# Side-chain changes in a minibinder against a ubiquitin-like domain-containing protein

The target was a ubiquitin-like domain-containing protein from Euteleosteomorpha, possibly a single domain of it.

Target sequence: MGKIYQVLVNGLKGQRITVDLCNTEEQMQKMTVLQLKEKISERLPDTAGLENIRLIFTDKALDGETTLLSSYGIQHMSVIQMVIKVPGGLLS

Starting binder sequence: SRRRQRMIRRYIDLEKEYIENTRKQVERMEAEKELEEDRNFLRIFLAFAEEALEEFKRAGASRELIRMQEENIRMLRRILRRIERKIRRARQ

Co-folded model of the target and the binder:
């Protein structure tokens, strides 16, 4: 019977949406950047190049996909910014 | 290289759209804390755009594409100057 843990995401077109993450503190403490990206893609299915998005929280880029959100200090209702990155394979 | 040029152009066009939406958001923004958060985000975004410019040069992007990316970078710098001015006014 847990609270739903959420973040606010500023999308690539300037929209702000609420993204549900999980419903237990244990799940929130274990959630990774990759899982956050997956949750965002479920909410914004029209975002082409999701493998090419980068997420920013406060003054930090969330570059480590296996890194826990909590290690960045992300918590319920934190605001996450989306930024595009050059598509993979484009410059190889 | 035709595919590479097309993908670089797509990235630059998406970046330009995001920059324009950000400019509009900054124009409406008044709260000091929100302004500071967006200023921090924009500094990271600018660094990514500058990194992309160097990657495009190494990838042999056309001179037209290089000029387009340089213009995007100039637009980001103008937005940063605008938001820094708004922060100073908010602190008076």
């Amino acid at each position: 019977m847990g609270k739903i843990y959420q973040v606010l995401v500023n999308g690539l077109k300037g929209q702000r949406i609420t993204v549900d993450l999980c419903n237990t503190e244990e799940q929130m403490q274990k959630m990774t950047v990759l899982q956050l990206k997956e949750k965002i893609s479920e909410r914004l299915p029209d975002t082409a190049g999701l493998e090419n998005i980068r997420l920013i929280f406060t003054d930090k880029a969330l570059d480590g996909e296996t890194t826990l959100l909590s290690s960045y200090g992300i918590q319920h209702m934190s605001v996450i910014q989306m930024v595009i990155k050059v598509p993979g394979g484009l410059l190889s | 290289s035709r595919r590479r040029q097309r993908m670089i152009r797509r990235y630059i066009d998406l970046e330009k759209e995001y920059i324009e939406n950000t400019r509009k958001q900054v124009e409406r923004m008044e709260a000091e804390k929100e302004l500071e958060e967006d200023r921090n985000f924009l500094r990271i975004f600018l660094a990514f755009a500058e990194e992309a410019l160097e990657e495009f040069k190494r990838a042999g992007a056309s001179r037209e594409l290089i000029r387009m990316q340089e213009e995007n970078i100039r637009m980001l710098r103008r937005i940063l100057r605008r938001i820094e001015r708004k922060i100073r006014r908010a602190r008076q």

All structures and binding effects described here were predicted by computation, and none was measured in an experiment.

## Trial 1: Leu14→Trp

Binder Leu14, in helix 1, became tryptophan. Its original contacts were unknown because the starting design could not be placed reliably on the target. The variant was predicted to bind worse, and the start remained the incumbent. Its placement was also uncertain, leaving no structural explanation.

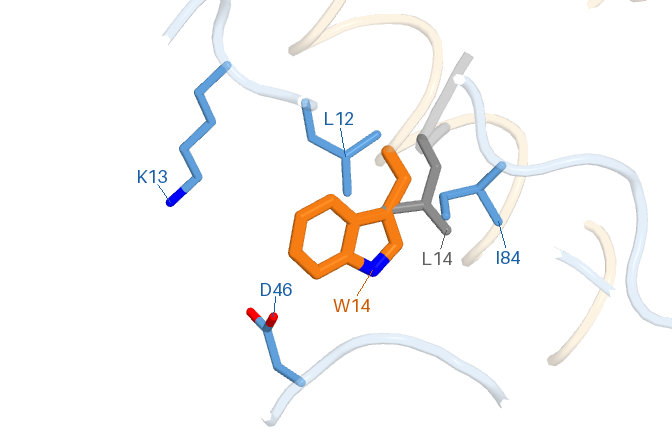
Leu14→Trp, with the old side chain in gray, the new one in orange, and target Leu12, Lys13, Asp46 and Ile84 in blue. Here and below, any dashes link polar atoms that lie close in one sampled model; only those that persist from model to model count as bonds in the text.

## Trial 2: Tyr18→Leu and Gln25→Arg

Two helix 1 residues, neither with known contacts, changed together. Computed binding went up sharply, and this variant became the incumbent. Binder Leu18 rested against target Leu12 and Val83, while Arg25 only grazed target Asn10 and Gln81. Leucine plausibly suited that hydrophobic patch, though this trial could not divide the credit.

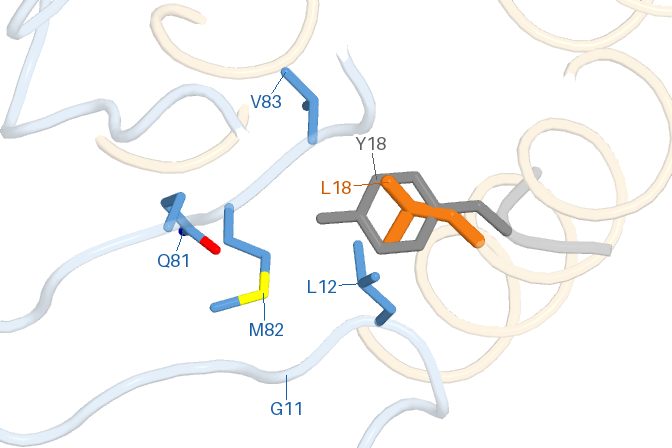
Tyr18→Leu beside target Leu12, Gln81, Met82 and Val83.

## Trial 3: Asp38→Val

In helix 2, valine replaced Asp38, which hydrogen-bonded to target Gln81. The calculation showed no real preference, so the incumbent stayed. Valine made no lasting target contact, suggesting that the bond was worth little, as is common when water can take a partner's place.

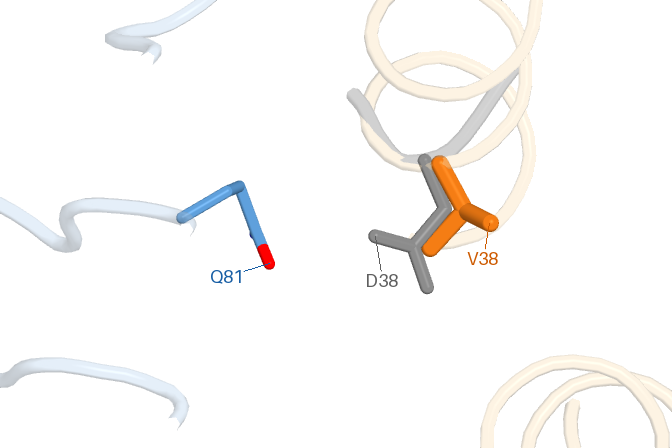
Asp38→Val with target Gln81.

## Trial 4: Leu18→Gln

Binder Leu18, lying against target Leu12 and Val83, became glutamine. Computed binding was about level, and leucine was retained. Glutamine kept both contacts and hydrogen-bonded to the backbone of target Met82, while contacts elsewhere with target Gly14 and Val86 disappeared. A polar residue of similar size apparently fitted, perhaps because its amide found a partner.

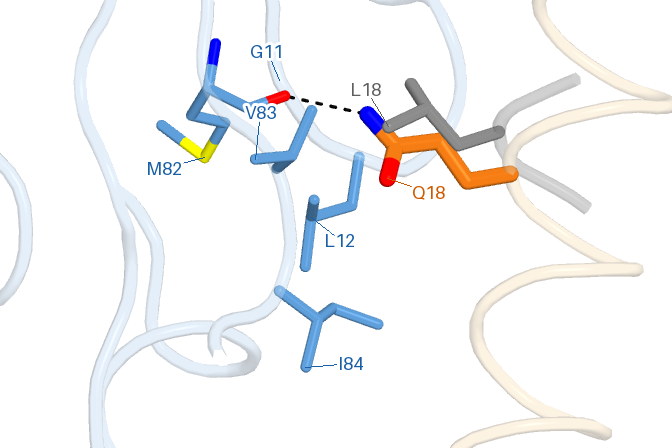
Leu18→Gln near target Leu12, Met82 and Val83.

## Trial 5: Phe48→Glu

Glutamate replaced Phe48 of helix 2, whose ring touched target Arg54, Ile56 and Val83. The change was disfavored by the calculation and dropped. Glu48 formed salt bridges with target Arg54 and Lys85 but lost Ile56 and Val83. The new charge pairs probably could not repay the lost hydrophobic packing.

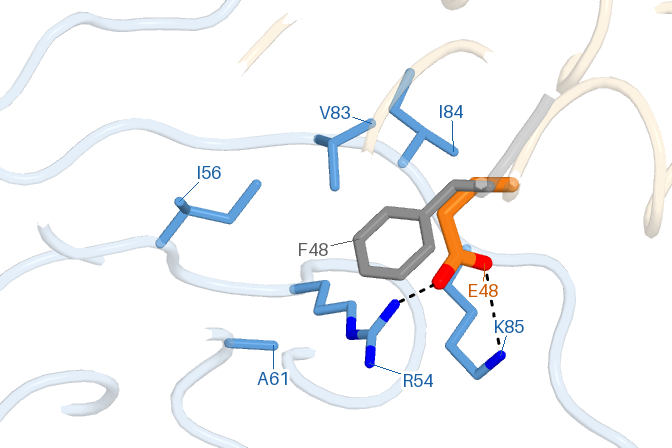
Phe48→Glu with target Arg54, Ile56, Val83 and Lys85.

## Trial 6: Phe41→Gln

Phe41, in helix 2, covered target strand residues Ile56, Gln81 and Val83 before changing to glutamine. The variant was inferior by the score, so phenylalanine stayed. Gln41 touched target Ile56 and Thr58 and hydrogen-bonded to the backbone of Val79, but gave up Gln81 and Val83. This surface seemed to prefer a broad nonpolar ring.

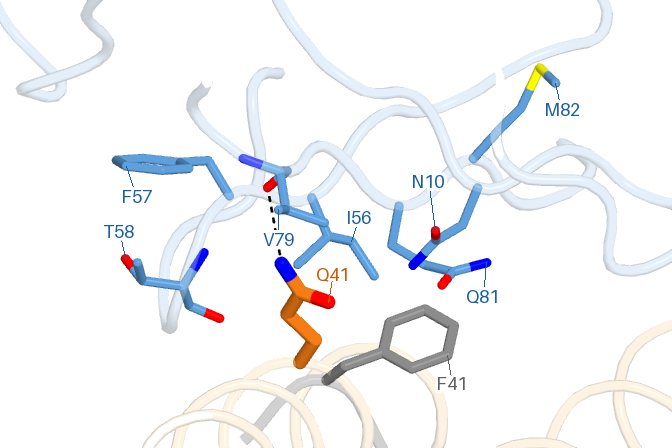
Phe41→Gln among target Ile56, Thr58, Val79 and Gln81.

## Trial 7: Leu18→Ala

Binder Leu18, the partner of target Leu12 and Val83, was shortened to alanine. Computed binding went down steeply, and the incumbent stood. Alanine scarcely reached target Leu12, and helix 2 lost contacts with target Val86 and Leu90. A methyl group was probably too small to fill the site.

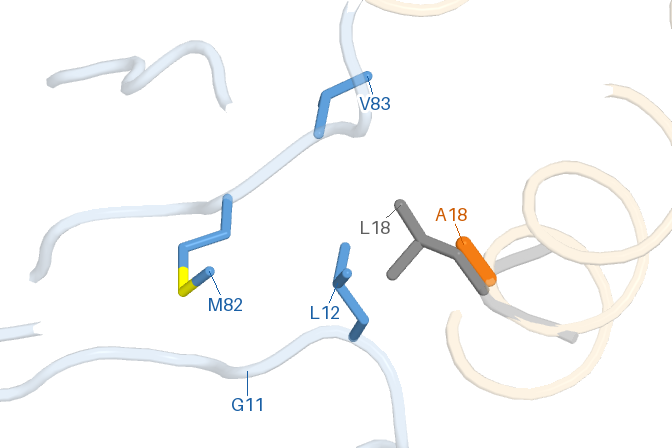
Leu18→Ala beside target Leu12, Met82 and Val83.

## Trial 8: Asn40→Gly

Asn40 of helix 2, which leaned on target Asp59, became glycine. The variant was predicted to bind better and became the incumbent. Gly40 only brushed target Thr58 and Asp59, but binder Glu37 now touched Thr58, and binder Phe41 formed a backbone-to-backbone hydrogen bond with it. Removing the side chain may have let the helix settle closer, outweighing a lost salt bridge between binder Glu51 and target Arg54.

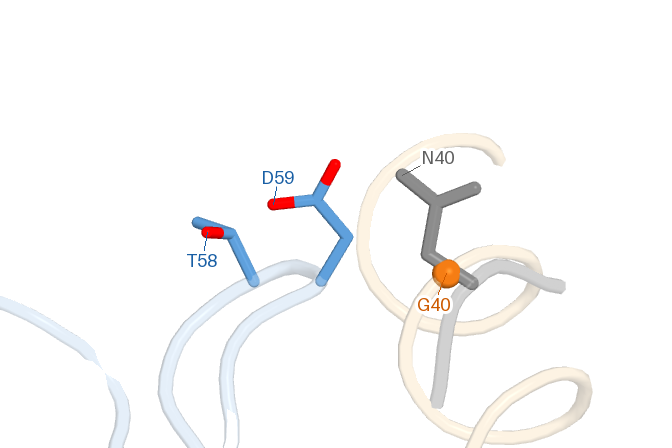
Asn40→Gly with target Thr58 and Asp59.

## Trial 9: Tyr11→Asp and Glu55→Asn

This trial changed Tyr11 in helix 1, which lay along target Ile84, Lys85, Val86 and Pro87, and Glu55 in helix 2, which touched Val86. The pair was strongly disfavored by the calculation and discarded. The binder no longer had a dependable placement. Trading tyrosine's broad surface for a short, charged group was a likely cause, but neither change was tested alone.

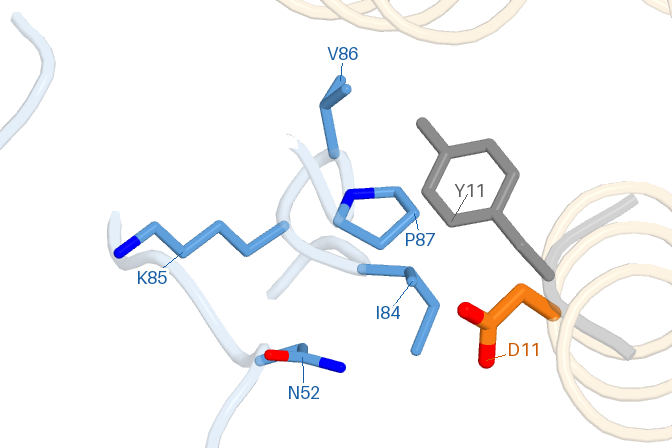
Tyr11→Asp alongside target Ile84, Lys85, Val86 and Pro87.

## Trial 10: Phe48→Tyr

Binder Phe48, now touching target Arg54 and Val83, gained a hydroxyl group. The result was superior by the score and was carried forward. Tyr48 kept both contacts and hydrogen-bonded to target Arg54, while binder Arg4 gained a bond to the backbone of target Ser92. Unlike glutamate, tyrosine added polarity while preserving the ring, which may explain the difference.

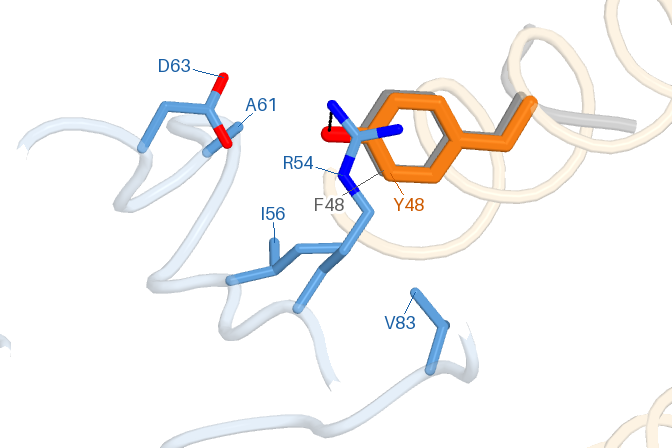
Phe48→Tyr near target Arg54, Ile56 and Val83.

## Trial 11: Arg25→Leu and Phe41→Leu

Two binder residues became leucine. Arg25 had lightly touched target Asn10 and Gln81, while Phe41 had covered target Ile56, Gln81 and Val83 and bonded through its backbone to Thr58. The variant was predicted to bind far worse and was set aside. Its position on the target became uncertain. Loss of the ring would fit trial 6, though the change at 25 could also have contributed.

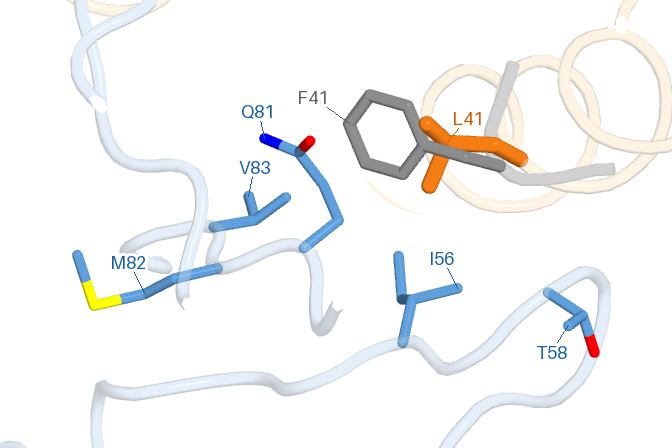
Phe41→Leu with target Ile56, Thr58, Gln81 and Val83.

## Trial 12: Phe45→Tyr and Phe56→Val

Both changes fell in helix 2, where Phe45 met target Val83 and Phe56 met target Leu90. Computed binding went down, and neither was kept. Tyr45 still touched Val83, whereas Val56 only skimmed target Val86, and the hydrogen bonds to target Arg54 and Ser92 disappeared. A hydroxyl beside a hydrophobic patch may have been costly, but the two effects were not separated.

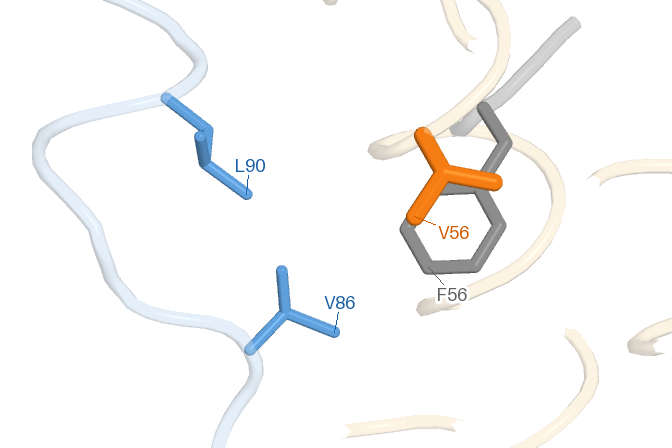
Phe56→Val near target Val86 and Leu90.

## Trial 13: Glu37→Tyr

Tyrosine replaced Glu37, a helix 2 residue resting on target Thr58. The calculation disfavored it, leaving the incumbent in place. Tyr37 reached target Phe57, Thr58, Val79 and Gln81 and hydrogen-bonded to the Val79 backbone, while binder Tyr48 lost its bond to target Arg54. The bulky ring may have shifted the helix, though the contacts did not clearly explain the decline.

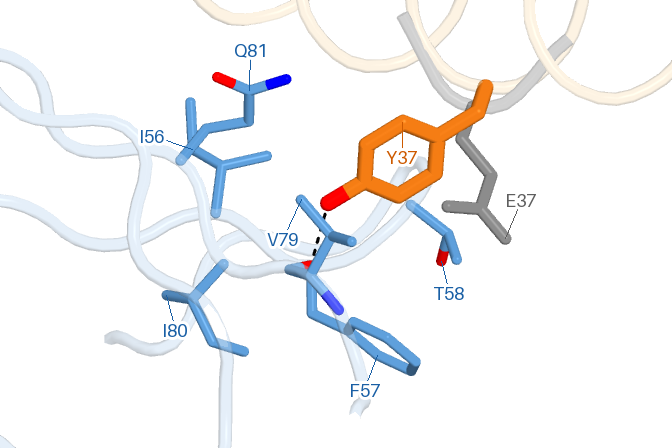
Glu37→Tyr among target Phe57, Thr58, Val79 and Gln81.

## Trial 14: Phe56→Ser

Binder Phe56, in contact with target Leu90, became serine. Predicted binding hardly moved, and the incumbent remained. Ser56 merely grazed target Gly88, but helix 1 gained contacts with target Val86 and Leu91, possibly compensating. The bond from binder Tyr48 to target Arg54 also vanished, so neither it nor the ring at 56 appeared essential.

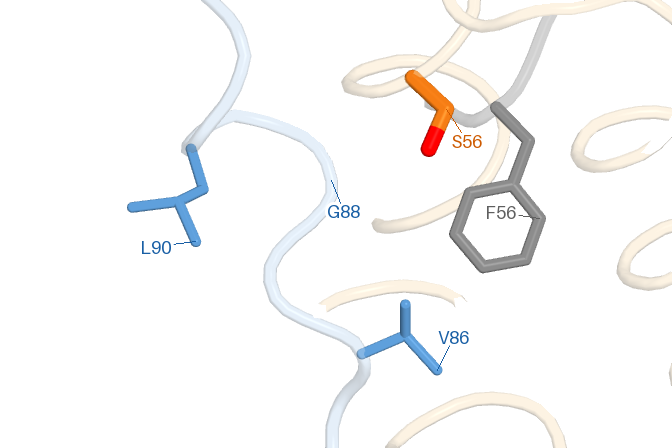
Phe56→Ser with target Val86, Gly88 and Leu90.

## Trial 15: Leu18→Trp

Binder Leu18, set against target Leu12 and Val83, was enlarged to tryptophan. The variant was far inferior by the score and was dropped. Trp18 kept both contacts and added target Ile84, but binder Tyr11 lost target Lys85 and Pro87. The large ring probably displaced helix 1 from its preferred seating.

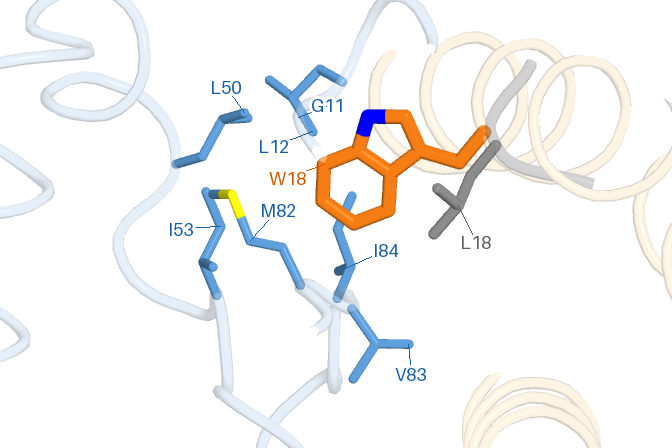
Leu18→Trp beside target Leu12, Val83 and Ile84.

## Trial 16: Arg58→Ile

Isoleucine replaced Arg58 of helix 2, which made only glancing contact with target Leu91. The two designs were about equal by the score, so arginine stayed. Ile58 settled against Leu91, but this contact near the target's chain end was perhaps too peripheral to matter.

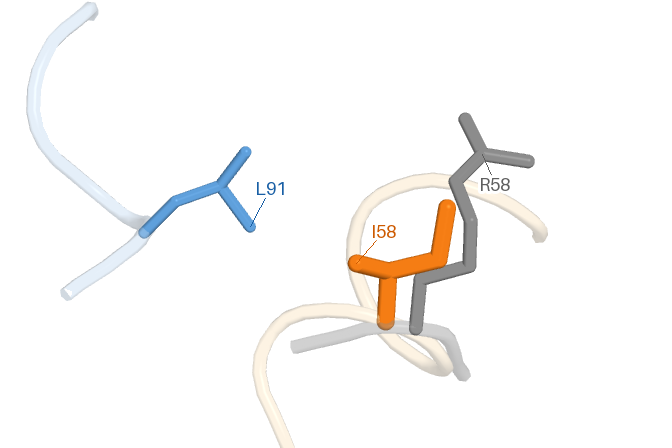
Arg58→Ile with target Leu91.

## Trial 17: Arg4→Ile

Arg4, in helix 1, touched target Leu90 and hydrogen-bonded to the backbones of Leu90 and Ser92. With isoleucine in its place, computed binding was essentially unchanged, and the incumbent was retained. Ile4 only brushed Leu90, suggesting that bonds to this possibly flexible tail contributed little.

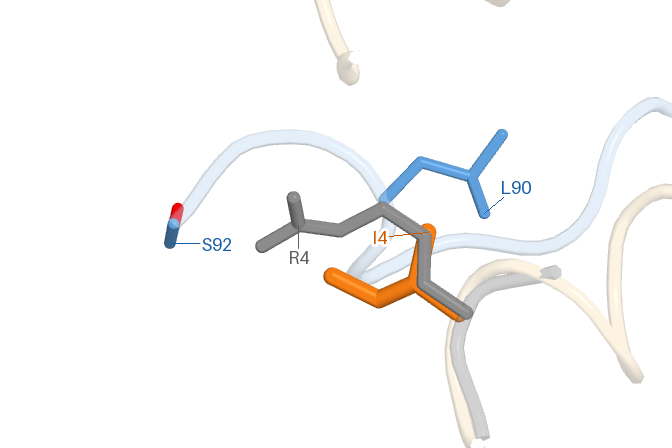
Arg4→Ile near target Leu90 and Ser92.

## Trial 18: Leu18→Tyr

Binder Leu18, still against target Leu12 and Val83, reverted to the starting tyrosine. The variant was predicted to bind much worse, so leucine stayed. Tyr18 kept both contacts, added target Met82 and hydrogen-bonded to its backbone, but binder Tyr11 again lost target Lys85 and Pro87. As with tryptophan, excess bulk was the likely problem, supporting a major role for Tyr18→Leu in trial 2.

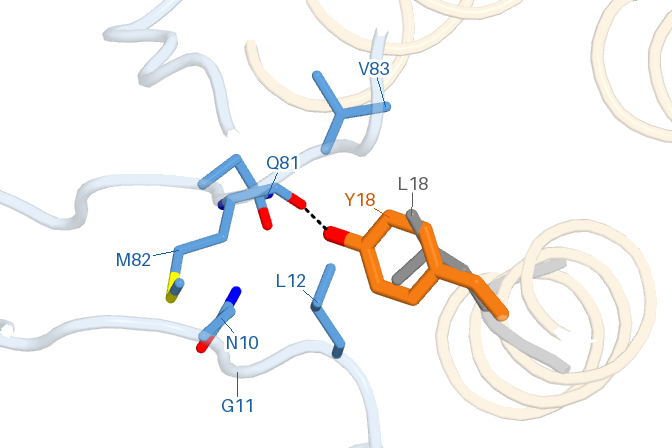
Leu18→Tyr beside target Leu12, Met82 and Val83.

## The resulting design

The best design carried Tyr18→Leu, Gln25→Arg, Asn40→Gly and Phe48→Tyr. It was predicted to bind far better than the start, with a confidently modelled interface.

Final binder sequence: SRRRQRMIRRYIDLEKELIENTRKRVERMEAEKELEEDRGFLRIFLAYAEEALEEFKRAGASRELIRMQEENIRMLRRILRRIERKIRRARQ

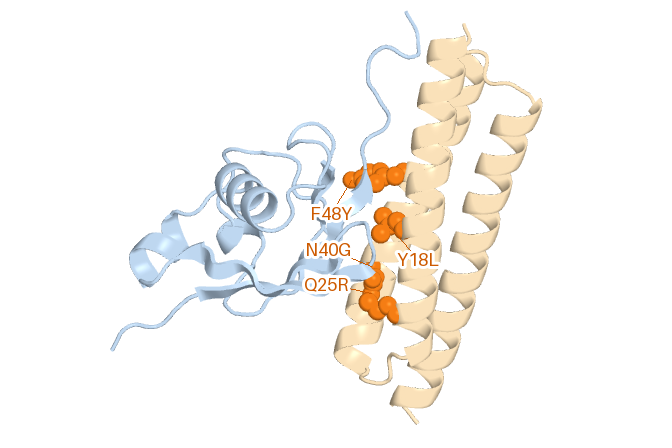
The final complex, with the target in pale blue, the binder in pale orange, and side chains that differ from the start as orange spheres.

## What the predictions favored

The predictions favored nonpolar coverage of target Leu12, Ile56 and Val83. Binder position 18 needed a medium-sized side chain, with leucine and glutamine about equal. Phenylalanine was preferred at binder position 41, tyrosine at 48 beside target Arg54, and glycine over asparagine at 40 beside target Thr58 and Asp59. Binder Tyr11, lying along target Ile84 to Pro87, also appeared important, although it, Arg25 and Phe45 were changed only in pairs. Binder positions 4, 38, 56 and 58 tolerated the single changes tried.

The calculation disfavored alanine or a large aromatic residue at binder position 18, glutamine at 41, glutamate at 48 and tyrosine at 37, as well as tryptophan at 14 in the starting design. Extra hydrogen bonds or salt bridges did not raise predicted binding when they came at the expense of the central hydrophobic fit.